# Mutating an antibody against a bacterial Killer protein

The target is Killer protein from bacteria, possibly a single domain of it: MIKSLKHKGLEEFFNSGSTRGIQAAHANKLRMQLAALDTATVIEDMNIPGYRLHPLKGDRKGLWSITVNGNWRVTFEFTDGNVYIVNYEDYH

The starting binder is an antibody Fv: VH: QVQLVQSGAEVKKPGASVKVSCKASGYTSTGYEMHWVRQAPGQGLEWMGRIFPFLGSTKYAPRLQDRVTMTRDTSTSTVYMELSSLRSEDTAVYYCARWSTMIDDDDDVWGQGTTVTVSS VL: DVVMTQSPLSLPVTLGQPASISCKSSQSLLDSYGNIWLNWFQQRPGQSPRRLIYKGSNRASGVPDRFSGSGSGTDFTLKISRVEAEDVGVYYCMQDLQYPLTFGQGTRLEIK

Co-folded model of the target and the binder:
């Protein structure tokens, strides 16, 4: 279950379908990724071809990352079947 | 004002299927979760599952997951719940309810309920 | 599955007196961010249910302030400070920490 989102534009997209706060070209991929996050029961459920699921290191330890497109990532915490602090970020 | 209007009462035989509709009116939004909750006569509430119409994602109660299917038609702001292989214990009032994905406000709306009777 | 256990199952109350309903969960409903994923619903006779309380203690909009939710971890209480005739119905606790969402068996509140 998605319990919280950090990125306000992604939160608006999740709650209303508005692409105002995200790149419109990412809308289909983000919809599919949010659907997967919302239904996942174990982190391995997010090991979907093309997502390149991996844990983050250092100051971001405890977060996971999946690839949207190009340098763009969705990051999140996954704990006991729940998803927290979902973020949408340009990884440069 | 948002309202949820459900399809009418159904009488079914064991082994049949039923498909209940739930149409949203008022403010049009696909960003809310649509839950299905049933209540057998004189009994408590049972969560059946939910669909997130925007995402198209579904989650079902494990007891029902082999028999329940939830779908949506975003063009008509309608969700559907289909329960197959009906048994007498499936006799209940079936509610749809719109819940916020972030339950921090008063967005909950409930349909009027649909009575499904399964009798031989 | 998280089992939700309510007591009492039947609660006769005199008009104007307080009422208290207990709900116990089979596991903690507190998450790592401090949120309590416990809800209370009211179902009046012949009506659809409605949410009264979310996240343990927050009243939904339009819910009178005589209703309050409290508790922590696994033990939760719904209180009505002064029961009114319109409060007759069945009250359910429900957890939304994890799937499947689960309800308590209900507490029938009646005026005696």
């Amino acid at each position: 279950m998605i319990k919280s989102l950090k990125h306000k534009g992604l939160e608006e997209f999740f709650n209303s379908g508005s692409t105002r706060g995200i790149q419109a070209a990412h809308a289909n991929k983000l919809r599919m990724q949010l659907a997967a996050l919302d239904t996942a029961t174990v982190i391995e459920d997010m090991n979907i071809p093309g997502y390149r699921l991996h844990p983050l290191k250092g100051d971001r330890k405890g977060l996971w990352s999946i690839t949207v497109n190009g340098n763009w990532r969705v990051t999140f915490e996954f704990t006991d079947g729940n998803v927290y602090i979902v973020n949408y970020e340009d990884y440069h | 004002q948002v309202q949820l209007v459900q399809s009418g009462a159904e009488v079914k035989k064991p082994g049949a299927s039923v498909k209940v509709s739930c149409k949203a009116s008022g403010y049009t939004s696909t960003g809310y979760e649509m839950h299905w909750v049933r209540q057998a006569p004189g009994q408590g509430l049972e969560w059946m599952g939910r669909i997130f119409p925007f995402l198209g994602s579904t989650k079902y109660a494990p007891r029902l997951q082999d028999r329940v299917t939830m779908t949506r038609d975003t063009s008509t702001s309608t969700v559907y719940m289909e329960l197959s292989s009906l048994r007498s214990e499936d006799t209940a009032v079936y509610y749809c309810a719109r819940w916020s994905t972030m339950i921090d406000d008063d967005d909950d709306v409930w349909g009027q309920g649909t009575t499904v009777t399964v009798s031989s | 599955d998280v089992v939700m256990t309510q007591s009492p199952l039947s609660l006769p109350v005199t008009l104007g007196q307080p009422a208290s309903i207990s709900c116990k969960s089979s596991q903690s409903l507190l998450d790592s961010y401090g949120n309590i994923w416990l809800n209370w619903f009211q179902q009046r006779p012949g009506q659809s249910p409605r949410r009264l309380i979310y996240k343990g203690s927050n009243r939904a909009s339009g819910v009178p302030d005589r209703f309050s939710g409290s508790g922590s971890g696994t033990d939760f209480t719904l209180k009505i400070s002064r029961v009114e005739a319109e409060d007759v119905g069945v009250y359910y606790c429900m957890q939304d920490l994890q799937y499947p969402l689960t309800f308590g068996q209900g507490t029938r509140l009646e005026i005696k």

The site spans the target's N-terminal residues, helical stretches around Phe14 and Asp38, and strands around Tyr84. The heavy chain mainly covers the helices, while the light chain meets the N-terminus and strands. Numbering is sequential along each chain.

All structures and binding outcomes here come from computation, and none has been measured. Each mutant is built on the current lead, the best design so far.

## Light-chain W37E

Q: Light-chain Trp37 rests against target Lys3. With W37E, does the binder become less sticky?

A: Yes, it is predicted to be far less sticky, and the starting design remains the lead. Glu37 forms a salt bridge with target Lys3, but an ion pair apparently cannot replace a broad ring lying against the lysine.

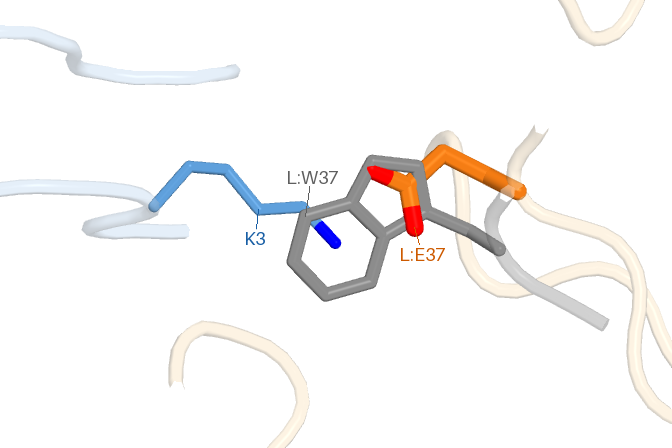
Light-chain W37E beside target Lys3, with the old side chain gray, the new one orange and the target blue. Here and below, any dashes link polar atoms that lie close in one sampled model; the text counts only contacts that most of the models share.

## Heavy-chain D104H

Q: Heavy-chain Asp104, in CDR-H3, has no lasting target contact. How does D104H rate for binding?

A: Beneficial, the prediction says, and it becomes the current lead. His104 only grazes target Glu11, while heavy-chain Leu55 reaches target Asp38 and heavy-chain Lys59 gains packing and a hydrogen bond with target Thr39. Light-chain Leu97 loses its backbone hydrogen bond to target Lys3. Removing a charge from this acidic loop may ease repulsion from Glu11.

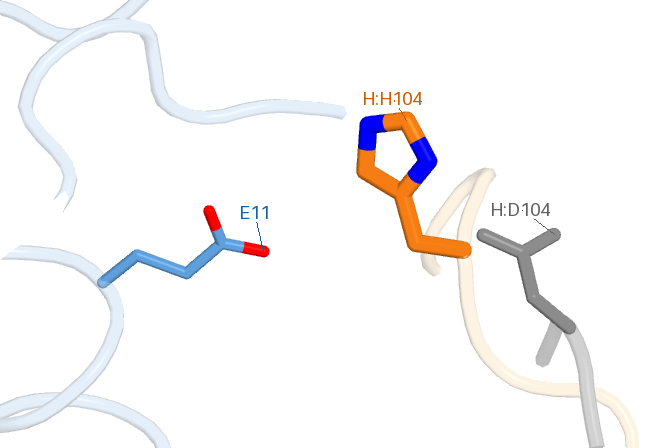
Heavy-chain D104H with target Glu11.

## Heavy-chain W99Y

Q: Heavy-chain Trp99, in CDR-H3, makes no consistent contact with the target. Does W99Y undermine what the current lead does well?

A: No, predicted binding keeps pace, though the mutation is not kept. Tyr99 stays off the target too, and the contact shifts around target Asp38 and Lys3 seem to make little net difference.

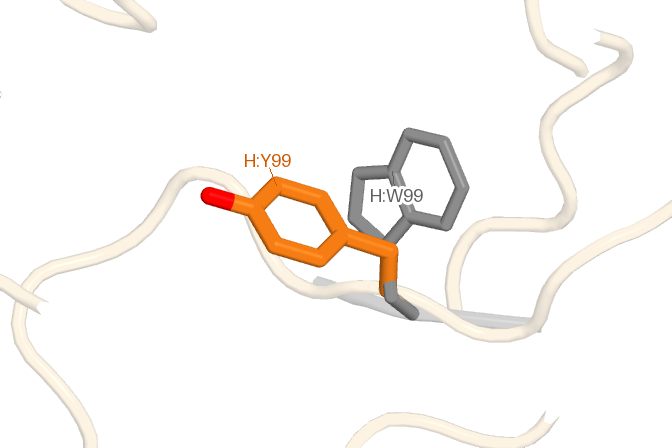
Heavy-chain W99Y, with no target residue near enough to draw.

## Heavy-chain G31Y and F52I, light-chain D31V

Q: Heavy-chain Gly31 skims target residues 14 to 16, heavy-chain Phe52 lies on target Phe14, and light-chain Asp31 meets target Tyr84. Do G31Y, F52I and D31V together make the binder less sticky?

A: Yes, far less by prediction, so the lead stands. No reliable bound arrangement emerges. Crowding at the former glycine or loss of the phenylalanine ring could be responsible, but the effects cannot be separated.

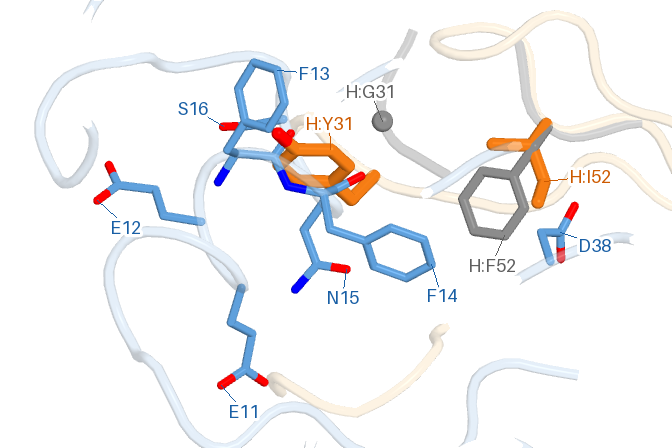
Heavy-chain G31Y and F52I laid onto the earlier pose, with target Glu11 through Ser16 and Asp38.

## Heavy-chain S57K

Q: Heavy-chain Ser57, in CDR-H2, sits against target Ala35 and hydrogen-bonds to target Asp38. How does S57K rate?

A: Very harmful, as modelled, and it is dropped. Lys57 still touches Ala35 but loses the hydrogen bond and forms no salt bridge. Heavy-chain Leu55 comes away from target Phe14, Leu34 and Asp38. The long side chain probably disturbs the loop's fit, outweighing contacts gained elsewhere.

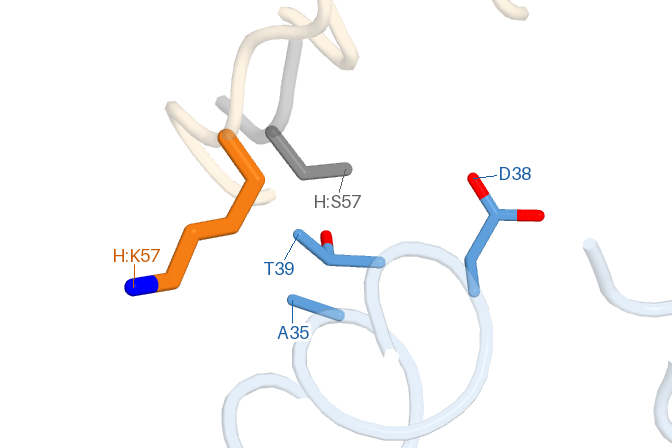
Heavy-chain S57K with target Ala35, Asp38 and Thr39.

## Light-chain W37Q

Q: Light-chain Trp37, in CDR-L1, still lies against target Lys3. Does W37Q undermine the current lead?

A: Yes, it severely undermines predicted binding, and tryptophan stays. Gln37 hydrogen-bonds to target Lys3. Charged and neutral polar partners both fall short, which suggests that the aromatic surface is what counts.

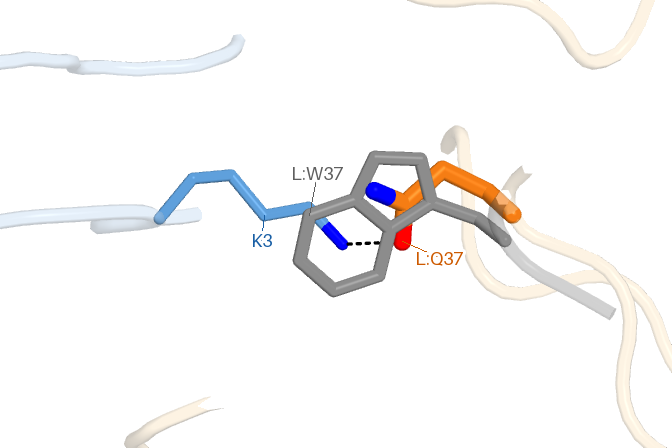
Light-chain W37Q with target Lys3.

## Heavy-chain L55K, light-chain L97A and Y99F

Q: Heavy-chain Leu55 nestles among target Phe14, Arg31, Leu34, Ala35 and Asp38. The backbone of light-chain Leu97 bonds to target Asn82, and light-chain Tyr99 touches target Met1. Is the binder less sticky with L55K, L97A and Y99F?

A: Yes, it is expected to be much less sticky, and the lead is unchanged. The mutant cannot be placed on the target with confidence. A lysine in a greasy patch beside target Arg31 is a plausible cause, though either light-chain mutation may contribute.

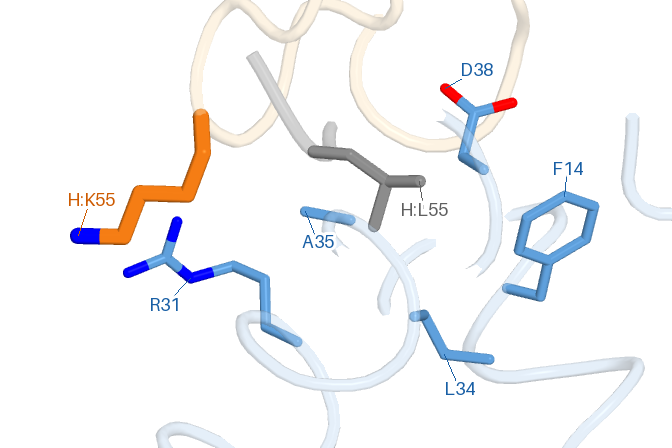
Heavy-chain L55K laid onto the earlier pose, with target Phe14, Arg31, Leu34, Ala35 and Asp38.

## Heavy-chain T58I

Q: Heavy-chain Thr58, in CDR-H2, just brushes target Thr39. What is the verdict on T58I?

A: Beneficial in the calculation, so it joins D104H in the current lead. Ile58 touches Thr39 just as lightly, and the contacts do not explain the gain.

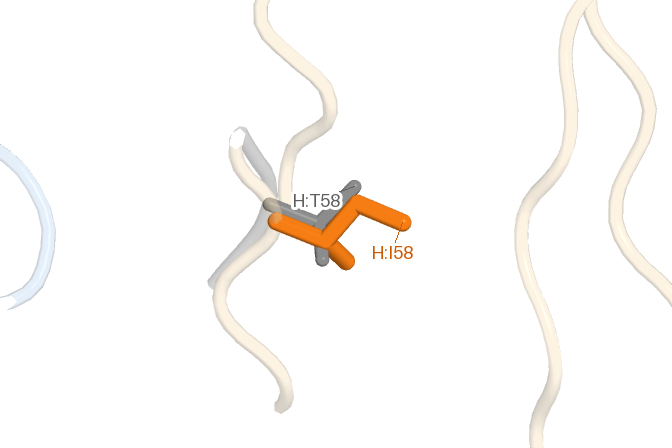
Heavy-chain T58I, with no target residue close enough to show.

## Light-chain Q98R

Q: Light-chain Gln98, in CDR-L3, grazes target Met1. Does Q98R undercut the current lead?

A: No, computed binding holds about level, and the lead stays. Arg98 brushes target Met1 and Asp80. Heavy-chain Lys59 replaces light-chain Tyr99 against Met1, and heavy-chain Met102 meets target Lys3, in what looks like an even trade.

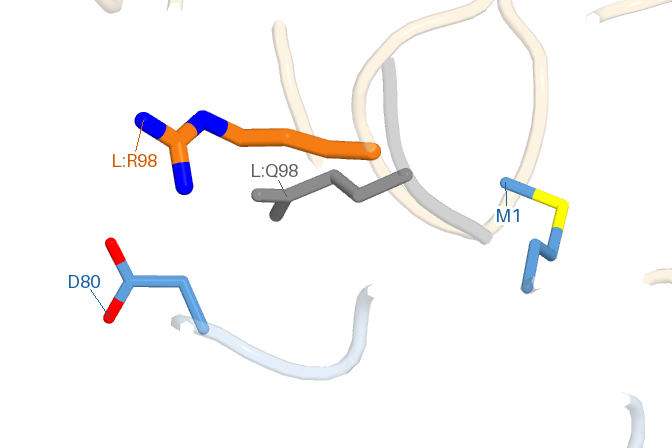
Light-chain Q98R with target Met1 and Asp80.

## Heavy-chain L55Y

Q: Heavy-chain Leu55, in CDR-H2, fits between target Phe14 and the helix bearing Arg31, Leu34, Ala35 and Asp38. Does L55Y make the binder less sticky?

A: Yes, less sticky as modelled, so leucine is retained. Tyr55 hydrogen-bonds to the backbone of target Phe14 but gives up Leu34 and Asp38, and heavy-chain Lys59 loses its packing against target Thr39. The larger, flatter side chain seems a poorer fit.

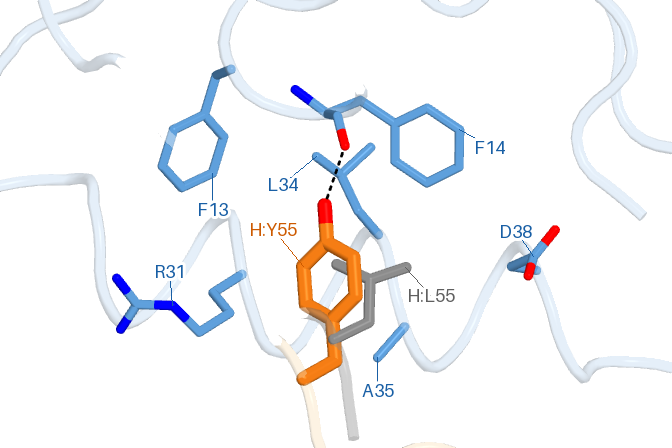
Heavy-chain L55Y with target Phe13, Phe14, Arg31, Leu34, Ala35 and Asp38.

## Light-chain D96N

Q: Light-chain Asp96, in CDR-L3, hydrogen-bonds through its backbone to target Lys3. How does D96N rate?

A: Neutral, by prediction, and it is not carried forward. Asn96 makes the same bond, presumably because a backbone contact depends little on side-chain charge.

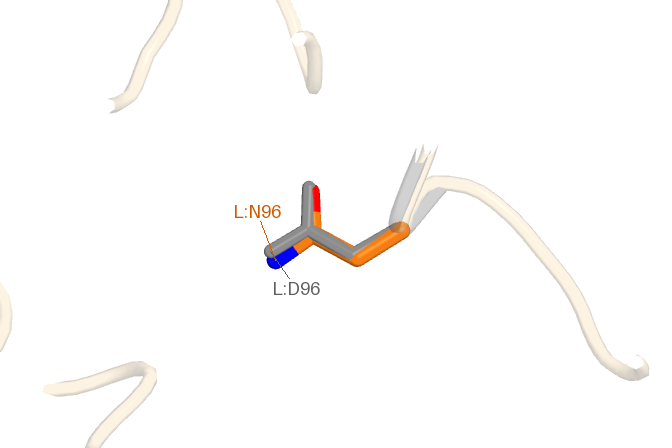
Light-chain D96N, with no target residue drawn.

## Heavy-chain S29T, L55D and H104F

Q: In the heavy chain, Ser29 now bonds to the backbone of target Asn15, His104 grazes that same residue, and Leu55 fills the patch beside target Phe14. Do S29T, L55D and H104F undermine the current lead?

A: Yes, predicted binding falls sharply, and none is kept. Thr29 and Phe104 make no lasting contact, and Asp55 only skims target Arg31, Met32 and Ala35. Heavy-chain Ser57 loses its bond to target Asp38. Lost hydrophobic packing at position 55 is a likely contributor, though it is not isolated here.

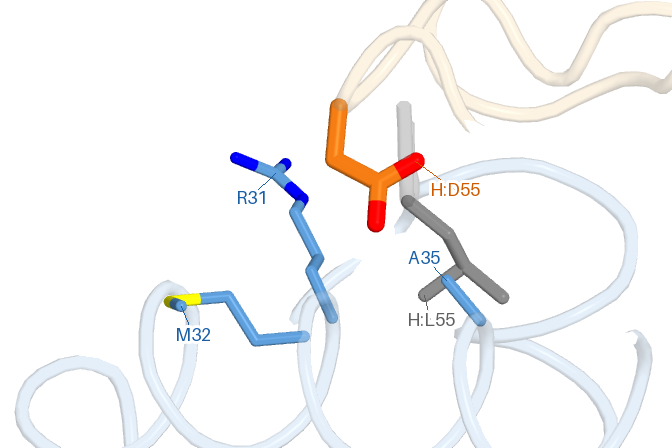
Heavy-chain L55D with target Arg31, Met32 and Ala35, the old binder laid onto the new pose.

## Heavy-chain Y32V and S57L, light-chain W37E

Q: Heavy-chain Tyr32 brushes target Asn15, heavy-chain Ser57 touches target Ala35 and bonds to Asp38, and light-chain Trp37 covers target Lys3. With Y32V, S57L and W37E, is the binder less sticky?

A: Yes, it is computed to be less sticky, and the lead holds. Val32 still brushes Asn15, and Glu37 again pairs with Lys3. Leu57 contacts target Phe14, Leu34 and Ala35 but lacks the Asp38 bond, while heavy-chain Phe54 shifts from target Phe13, Gly17 and Arg31 to Ser16. The setback is milder than for W37E alone, perhaps because the new packing compensates, although the leads differ too.

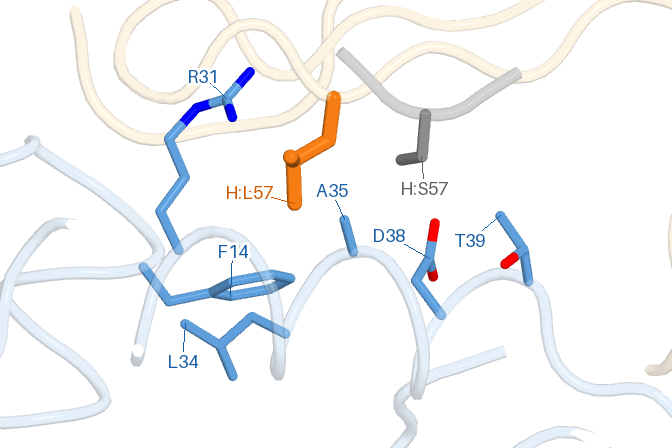
Heavy-chain S57L with target Phe14, Arg31, Leu34, Ala35, Asp38 and Thr39.

## Heavy-chain F52N, I58T and M102T

Q: In the heavy chain, Phe52 lies on target Phe14, Ile58 grazes target Thr39, and Met102 now rests on target Leu5 and Phe14. How do F52N, I58T and M102T rate together?

A: Harmful, the model suggests, so all are discarded. Asn52 scarcely reaches target Phe14 and Asp38, Thr58 stays marginal, and Thr102 touches target Ile2 and hydrogen-bonds to Asn15. Losing the ring and reversing the favorable T58I may both cost something.

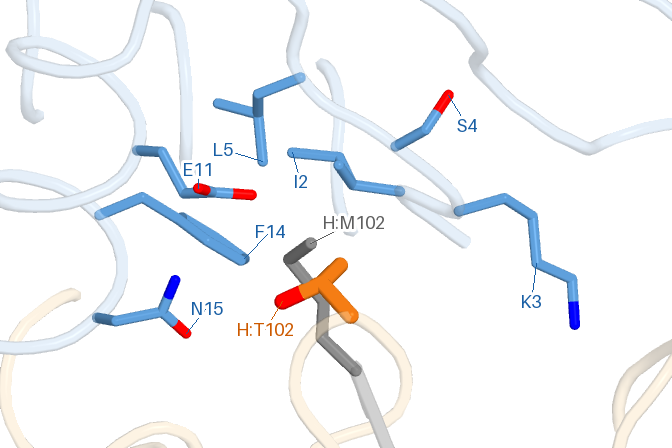
Heavy-chain M102T with target Ile2 through Leu5, Glu11, Phe14 and Asn15.

## Heavy-chain Y32K and M102T, light-chain Q98R

Q: Heavy-chain Tyr32, in CDR-H1, skims target Asn15, heavy-chain Met102 contacts target Leu5 and Phe14, and light-chain Gln98 brushes target Met1. Do Y32K, M102T and Q98R undermine what the current lead does well?

A: No, they are predicted to build on it, and this mutant takes the lead. Lys32 lies against target Asn15, their backbones hydrogen-bonded. Thr102 meets target Lys3 and Phe14, and Arg98 grazes target Met1 and Asp80.

In the heavy chain, Phe52 gains target Asp38, the Thr101 backbone bonds to target Lys3, and Leu55 loses target Ala35. Heavy-chain Lys59 again takes over target Met1 from light-chain Tyr99. Since Q98R alone is neutral, the heavy-chain mutations may matter more, but neither is tested singly.

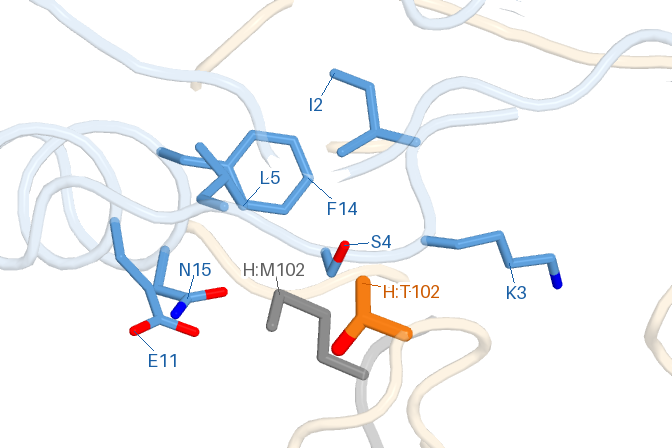
Heavy-chain M102T among target Ile2 through Leu5, Glu11, Phe14 and Asn15.

## What this target wants from a binder

The last mutant is the best overall, with far better predicted binding than the start and a confidently modelled interface. It carries heavy-chain Y32K, T58I, M102T and D104H, plus light-chain Q98R.

Its sequence is: VH: QVQLVQSGAEVKKPGASVKVSCKASGYTSTGKEMHWVRQAPGQGLEWMGRIFPFLGSIKYAPRLQDRVTMTRDTSTSTVYMELSSLRSEDTAVYYCARWSTTIHDDDDVWGQGTTVTVSS VL: DVVMTQSPLSLPVTLGQPASISCKSSQSLLDSYGNIWLNWFQQRPGQSPRRLIYKGSNRASGVPDRFSGSGSGTDFTLKISRVEAEDVGVYYCMQDLRYPLTFGQGTRLEIK

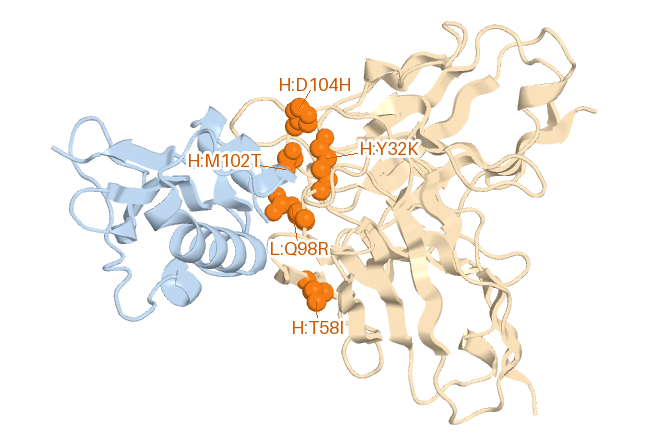
The final complex, with the target pale blue, the binder pale orange and the mutated side chains as orange spheres.

The predictions favor a broad aromatic ring at light-chain 37 against target Lys3, a leucine at heavy-chain 55 beside target Phe14 and Leu34, and a small hydrogen-bonding residue at heavy-chain 57 facing target Asp38. Heavy-chain Phe52 also seems worth keeping, though it is changed only in combinations. Heavy-chain Arg50 and Phe54 and light-chain Tyr33 supply modelled contacts that remain untested.

The predicted gains come around this core, from histidine in place of aspartate at heavy-chain 104, isoleucine at heavy-chain 58, and the combination of heavy-chain Lys32 and Thr102 with light-chain Arg98. The predictions argue against glutamate or glutamine at light-chain 37, long side chains at heavy-chain 57, and extra bulk or probably charge at heavy-chain 55, even when the swap offers a new hydrogen bond or salt bridge.